Engineer: What is the target, and where is its site?

Analyst: It is a Rieske domain-containing protein from Sordariales fungi, possibly a single domain of it. The site is a stretch of strands and loops mixing hydrophobic and charged side chains. All structures and binding effects here are model predictions, with no assay behind them.

Engineer: The target sequence is MNFLSAFRTPTRPEAQWFKVGLASSFPDLGLDEEDTHTLAHTRTCNANTSPGCKVFHVPKDDPSSGNEVPVPENEATGDMTDQVLVFQRKGTFHAIDHQCPHSSFPLSQGMPFDIEDFGIVLSAGITCPKHGWSFDLFSGRADRGNYRLKVWEVQLRDPADGALDKEVWVRRKQRMG

The starting minibinder, our first baseline, is NEIDFDGISEETLIRILFKRMQKRNPGAAGVTLEDFERYYYSLSERERRRYWLYLRLYMYLNQ

Predicted complex (target, then binder):
């Protein structure tokens, strides 16, 4: 065992995880039959309107130094690189690049939907309102062209204090191979 | 493993969707291709684009 360690191939540094909050702090979207709202403008319980998602700046070289940033009300100006958009929909947590890979428009203004095979839910997507491009929330594939939405990894962890709520952690996907 | 969908006509997409709809919904045997085309073109452009995303997903799931 110790002898073989001398022949280890150098590995790529593993992308670091960043905690985005507790699962209960994310409303579970898409349960309303008339869910036509954007991620940024959802009706939460008790009739208040608030963002149904969170956005974080997560530096590539030090993800632990990341922080939550405000969800833009409209088209954002400024640099949204290294921002991750996080939300829960129909029991699944999603983390994606905040900016549309085609237009850089904030996907927090996007509208999520089910991708159905005529009655069977296969997947879910999001439509960017800027030019109407849609992306699969799991693979990042677009409805047209060769742009791909970067989808981040999500992990639910038990909190150290033993509470039943889950911690939501995200990281950039590792390259395969 | 990726499939390039460039060059697939909208007519071809509609026929694929129609056959798949019939397979998933045997009770819709009375729906003709013409009926389905009318439904498809009644959708907004944004809604029609969702079917292109479905096609890309479905093609990879069947490979």
């Amino acid at each position: 065992m110790n002898f073989l360690s001398a022949f280890r191939t150098p590995t790529r540094p593993e992308a670091q995880w960043f905690k985005v909050g507790l699962a209960s702090s994310f409303p579970d979207l898409g349960l309303d039959e008339e869910d036509t709202h954007t991620l940024a403008h959802t009706r939460t319980c008790n009739a208040n309107t608030s963002p149904g998602c969170k956005v974080f700046h997560v530096p590539k070289d030090d993800p632990s130094s990341g922080n939550e940033v405000p969800v833009p009300e409209n088209e954002a100006t400024g640099d949204m690189t290294d921002q991750v958009l996080v939300f829960q929909r129909k029991g699944t947590f999603h983390a994606i690049d905040h900016q549309c890979p085609h237009s850089s428009f904030p996907l927090s203004q996007g509208m999520p939907f089910d991708i159905e095979d005529f009655g069977i839910v296969l997947s879910a997507g999001i439509t960017c309102p800027k030019h109407g491009w849609s992306f699969d929330l799991f693979s990042g594939r677009a409805d047209r062209g060769n742009y791909r939405l970067k989808v981040w990894e999500v992990q639910l962890r038990d909190p150290a204090d033993g509470a039943l709520d889950k911690e939501v952690w995200v990281r950039r996907k590792q390259r395969m191979g | 493993n990726e499939i390039d969908f460039d060059g697939i006509s909208e007519e071809t997409l509609i026929r694929i969707l129609f056959k798949r709809m019939q397979k998933r919904n045997p009770g819709a045997a009375g729906v003709t291709l013409e009926d389905f085309e009318r439904y498809y073109y009644s959708l907004s452009e944004r809604e029609r684009r969702r079917y292109w995303l479905y096609l890309r997903l479905y093609m990879y799931l069947n490979q």

How do they meet?

Analyst: The binder's first two helices gather around the target's loop residue Phe118, while its third lies across Ile115 and Leu122 and reaches the loop from Arg141 to Gly145. The binder has 63 residues, so any higher number belongs to the target.

Engineer: Does R49N/R50L, in the third helix, confer improved recognition of the target?

Analyst: No, predicted recognition worsens sharply. In the baseline, the binder's Arg49 forms a salt bridge and a backbone hydrogen bond with the target's Asp143, and Arg50 rests against Phe113. The mutant has no reliable docked position. Losing the charge pair could matter, but the two edits can't be judged separately.

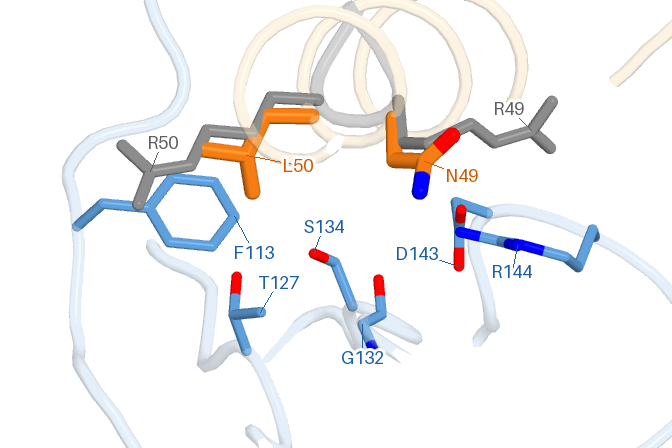
R49N/R50L laid onto the earlier design's pose near Phe113, Asp143 and Arg144, with old side chains gray, new ones orange and target residues blue. Dashes in these pictures mark polar contacts in a single prediction; the description keeps to bonds found in a majority of the models.

Engineer: Does L53F improve binding?

Analyst: No, it is predicted to make binding much worse. The binder's Leu53 sits mid-interface in the third helix, surrounded by target residues including Ile115, Ser134, Phe135 and Asp143. With phenylalanine, no convincing complex emerges, probably because the rigid ring overfills a space that suits leucine.

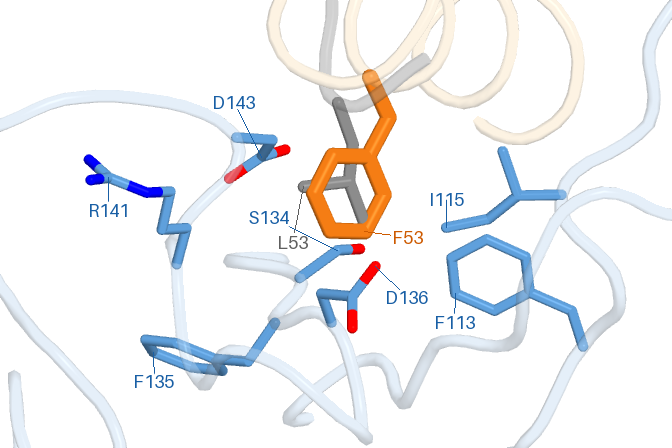
L53F with the target's Ile115, Ser134, Phe135 and Asp143.

Engineer: In which direction does Y60D push binding?

Analyst: Upward, by prediction. Near the end of the third helix, Tyr60 only leans on the target's Arg141, whereas aspartate forms a salt bridge with it. The binder's Glu2 gives up its bridges to Arg141 and Arg148, and Phe5 gains contact with Gly145. An acid held on a helix may be a steadier partner than one on a loose tail. Y60D joins the baseline.

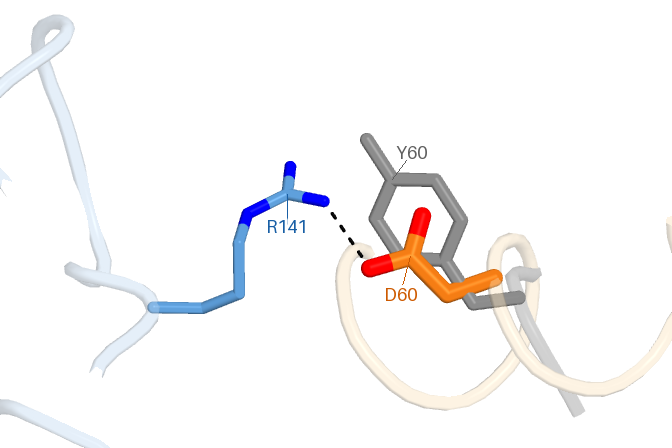
Y60D beside the target's Arg141.

Engineer: Is the D4A/L57Y mutant predicted to bind more strongly?

Analyst: No, it appears to bind more weakly. Asp4, in the binder's opening loop, only grazes Asp143, and alanine makes no lasting contact. In the third helix, Tyr57 trades leucine's packing on Ile115, Asp136 and Arg141 for Leu122 and a hydrogen bond to Ser123. The ring may fit poorly, though neither edit is isolated.

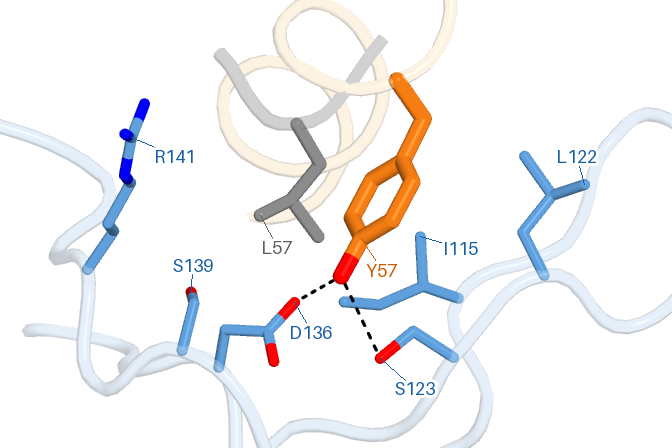
L57Y with the target's Ile115, Leu122, Ser123, Asp136 and Arg141.

Engineer: Does F36L give better recognition?

Analyst: No, computed recognition worsens. Phe36, in the binder's second helix, packs against the target's Phe118, and leucine no longer touches it consistently. The binder's Arg24 also loses Ile120. Hydrophobic character alone seems insufficient without the ring's reach.

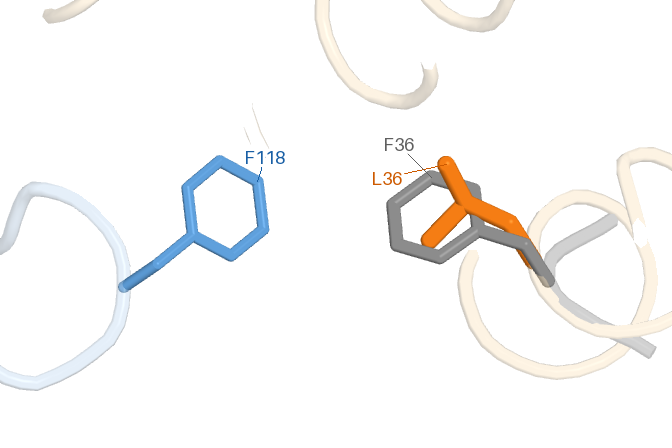
F36L beside the target's Phe118.

Engineer: Does R24T/D60N improve binding?

Analyst: No, modelled binding gets far worse. Arg24, in the first helix, bridges to the target's Asp117, hydrogen-bonds to its backbone, and lies along Phe118 and Ile120. Threonine hardly reaches that patch. Neutral Asn60 likewise only brushes Arg141. Salt bridges vanish at both ends of the site, a likely cause, though each edit's share is unknown.

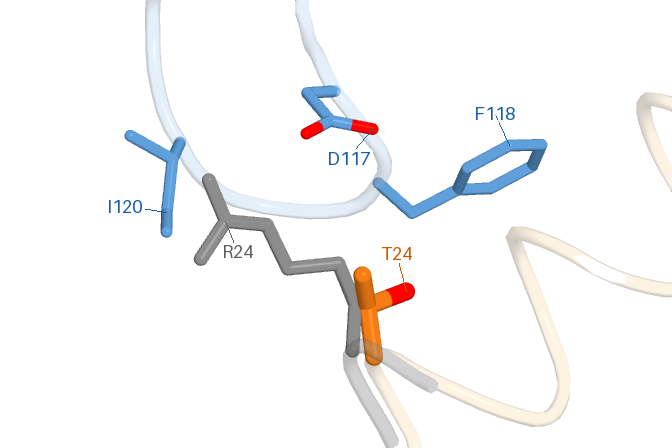
R24T with the target's Asp117, Phe118 and Ile120.

Engineer: Which way does L17M push binding?

Analyst: Downward, in the prediction. Both side chains touch the target's Phe118 from the first helix. Elsewhere the binder's Phe5 loses Gly145, but the contacts don't really explain the drop.

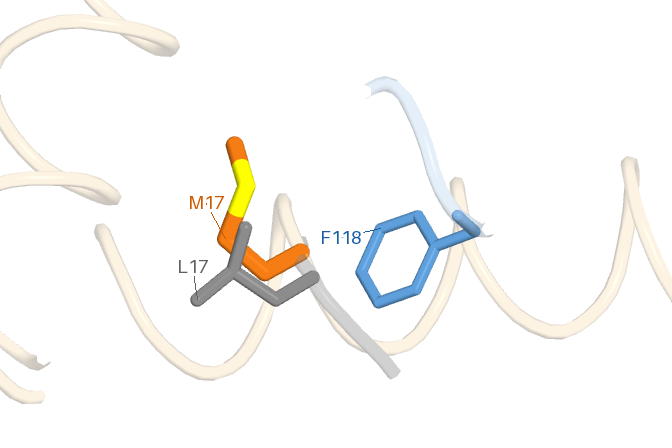
L17M beside the target's Phe118.

Engineer: Is the Y54N mutant expected to bind more strongly?

Analyst: No, it appears weaker. Tyr54, in the third helix, covers the target's Ile115, Glu116, Asp117 and Leu122 and hydrogen-bonds to Asp117. Asparagine keeps that bond and adds one to the Glu116 backbone, but loses the packing. Polar bonds apparently don't compensate beside this partly hydrophobic surface.

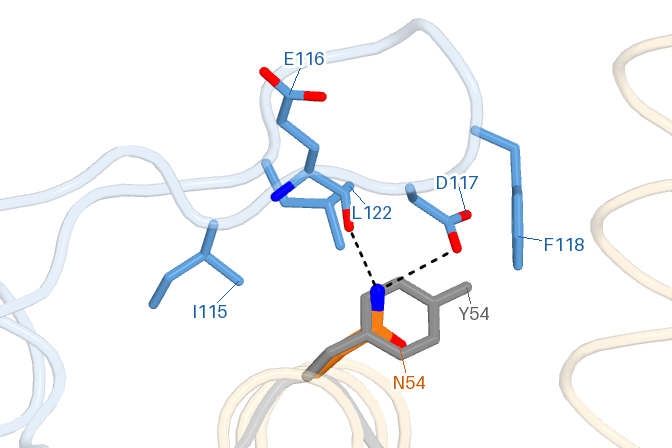
Y54N with the target's Ile115, Glu116, Asp117 and Leu122.

Engineer: Does Y54I confer improved recognition?

Analyst: No, predicted recognition worsens. Isoleucine still touches Glu116, Asp117 and Leu122, but loses Ile115 and the hydrogen bond. The binder's Leu57 gains Leu122 while Leu17 leaves Phe118, suggesting that this branched side chain shifts how the binder sits.

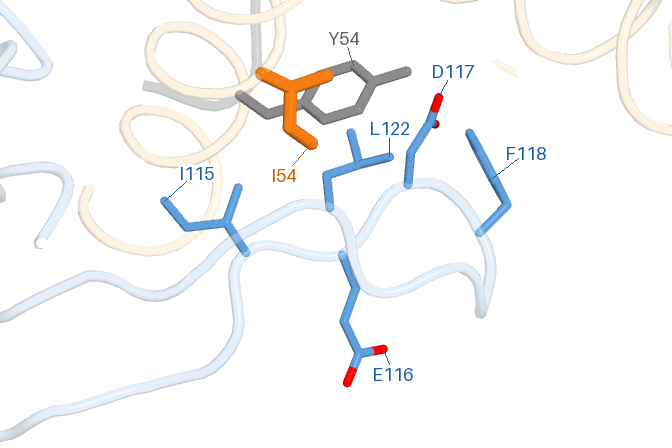
Y54I with the target's Ile115, Glu116, Asp117 and Leu122.

Engineer: Does M21F/R24D improve binding?

Analyst: No, computed binding is much worse. In the baseline, both first-helix residues touch the target's Phe118, but the mutant finds no dependable placement. Aspartate puts a negative charge where arginine pairs with Asp117, so repulsion is plausible, although this pair can't separate that from the added bulk at 21.

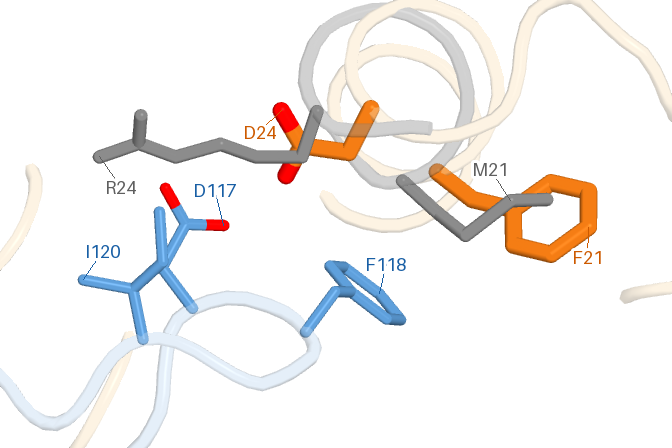
M21F/R24D with the target's Asp117, Phe118 and Ile120.

Engineer: In which direction does Y54A/L57V push binding?

Analyst: Strongly upward, by prediction. Ala54 gives up tyrosine's hydrogen bond and only skims the target. Val57 keeps Ile115 and Asp136 and exchanges Arg141 for Leu122. The binder's Tyr58 now reaches Leu122 too, and Arg50 hydrogen-bonds to Thr127. Two smaller side chains a turn apart may let the helix settle better against the strands. The credit belongs to the pair, and both edits join Y60D in the baseline.

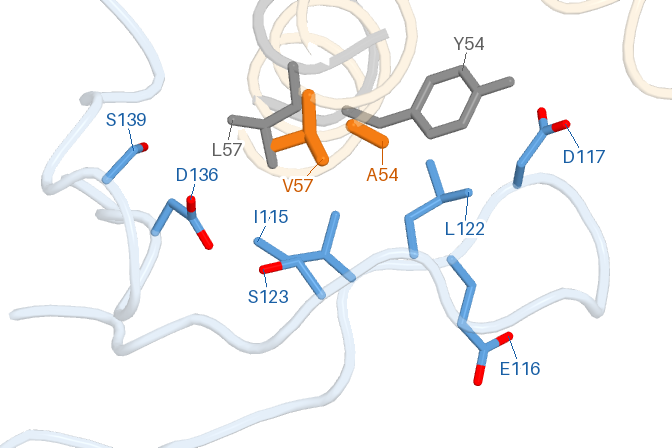
Y54A/L57V with the target's Ile115, Glu116, Leu122 and Asp136.

Engineer: Is the F36N mutant predicted to bind more strongly?

Analyst: No, it appears to bind far more weakly. Asparagine loses the contact with the target's Phe118, and the binder's Arg24 stops packing against Asp117. As with leucine, removing the ring seems to loosen the cluster around Phe118, and a polar amide is a poor substitute in such hydrophobic surroundings.

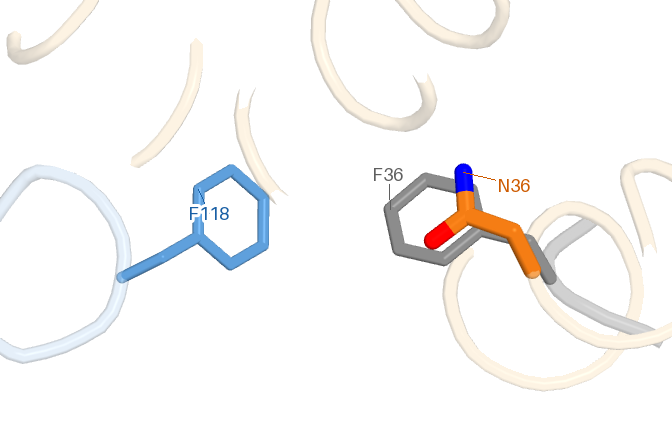
F36N beside the target's Phe118.

Engineer: Does F36N/L61W give better recognition?

Analyst: No, modelled recognition falls steeply. Leu61, at the end of the third helix, normally meets the target's Leu122, but this mutant has no trustworthy bound arrangement. F36N is already very damaging alone, so we learn only that tryptophan doesn't rescue it.

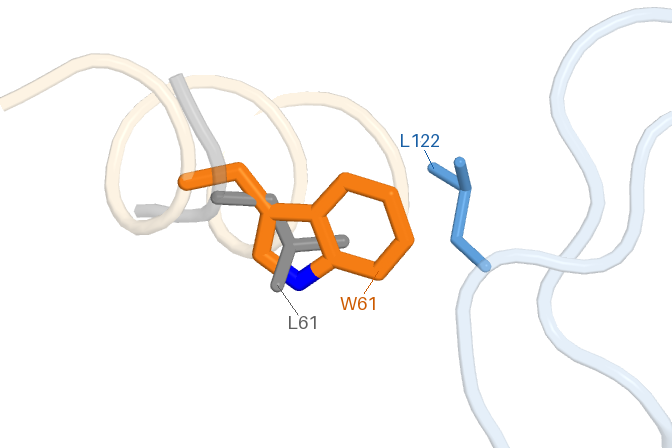
L61W beside the target's Leu122.

Engineer: Does R24G/Y58M improve binding?

Analyst: No, it is expected to make binding worse. Glycine removes Arg24's salt bridge and packing, while Met58 keeps tyrosine's contacts with the target's Asp117 and Leu122. Farther off, the binder's Arg49 loses its bonds to Asp143. The contacts point toward position 24, where glycine could also loosen the helix, but that is an inference from a double edit.

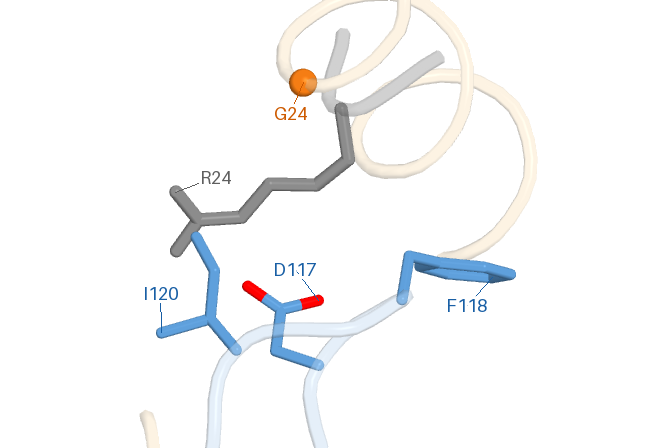
R24G with the target's Asp117, Phe118 and Ile120.

Engineer: Which way does R46V push binding?

Analyst: Upward, in the model. Arg46, early in the third helix, rests on the target's Thr127 without a salt bridge. Valine only lightly touches Thr127 and Gly132, so the contacts don't account for the gain. Shedding a long, unpaired charged side chain may help. R46V joins the baseline.

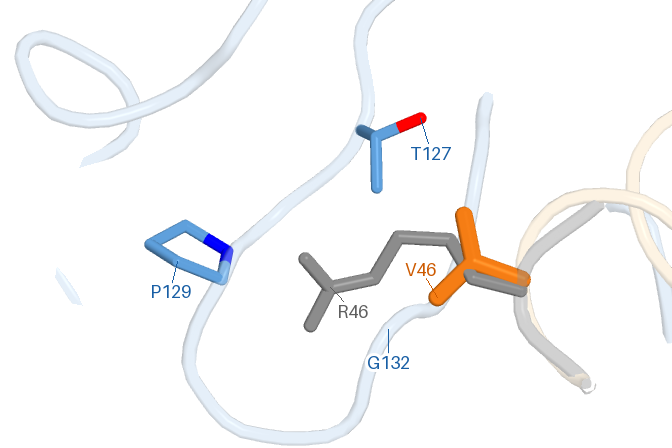
R46V with the target's Thr127, Pro129 and Gly132.

Engineer: Is the M21F mutant predicted to bind more strongly?

Analyst: No, it appears comparable. Phenylalanine packs against the target's Phe118 as methionine does, though the binder's Arg56 loses touch with Arg141. This tolerance makes R24D the likelier culprit in the earlier pair, albeit on a different baseline. Met21 stays.

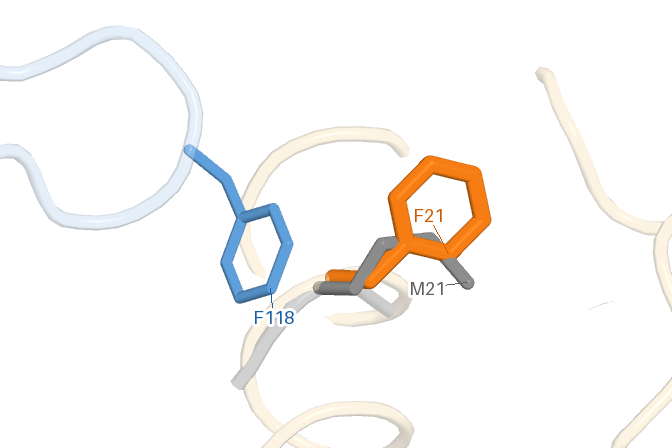
M21F beside the target's Phe118.

Engineer: Does Y58L confer improved recognition?

Analyst: No, predicted recognition is essentially unaffected. From the third helix, leucine keeps the target's Leu122 but drops Asp117, and the binder's Arg56 gains a hydrogen bond to the Gly145 backbone. Hydrophobic contact with Leu122 may be all this position needs. Tyr58 stays.

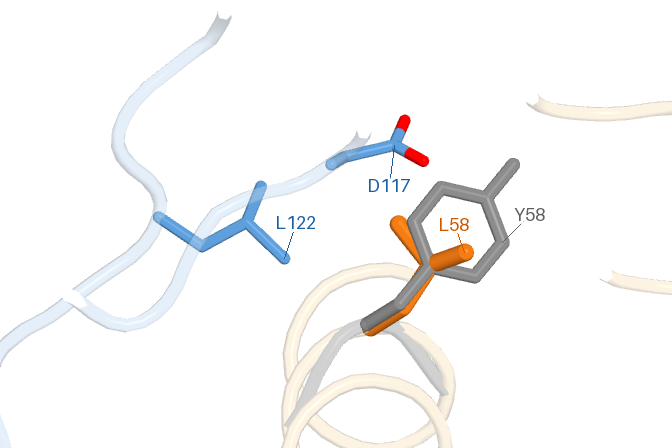
Y58L with the target's Asp117 and Leu122.

Engineer: Which design is best overall?

Analyst: R46V/Y54A/L57V/Y60D, with a confidently modelled interface and predicted binding far better than the start. Its sequence is NEIDFDGISEETLIRILFKRMQKRNPGAAGVTLEDFERYYYSLSEVERRRYWLALRVYMDLNQ

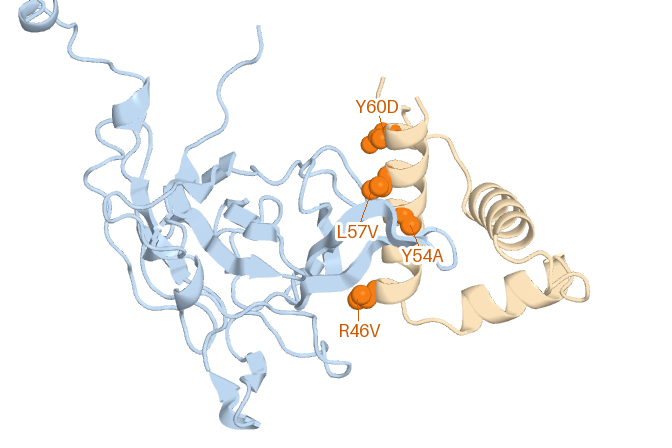
The final complex, with the target pale blue, the binder pale orange and side chains that differ from the start as orange spheres.

Engineer: What does this target want from a binder?

Analyst: The predictions favor a hydrophobic cradle for the target's Phe118, with the binder's Phe36 and Leu17 retained and either methionine or phenylalanine at 21. Along the third helix they favor modest side chains facing Ile115 and Leu122: leucine at 53, and alanine at 54 together with valine at 57. Position 58 accepts tyrosine or leucine, and at the edge, valine is preferred to arginine at 46.

Around that core they favor complementary charges: the binder's Asp60 opposite Arg141 and, on evidence from double edits only, Arg24 opposite Asp117 and Arg49 opposite Asp143. They argue against losing the ring at 36, adding one at 53 or possibly 57, using asparagine or isoleucine at 54 alongside Leu57, and removing or reversing those paired charges.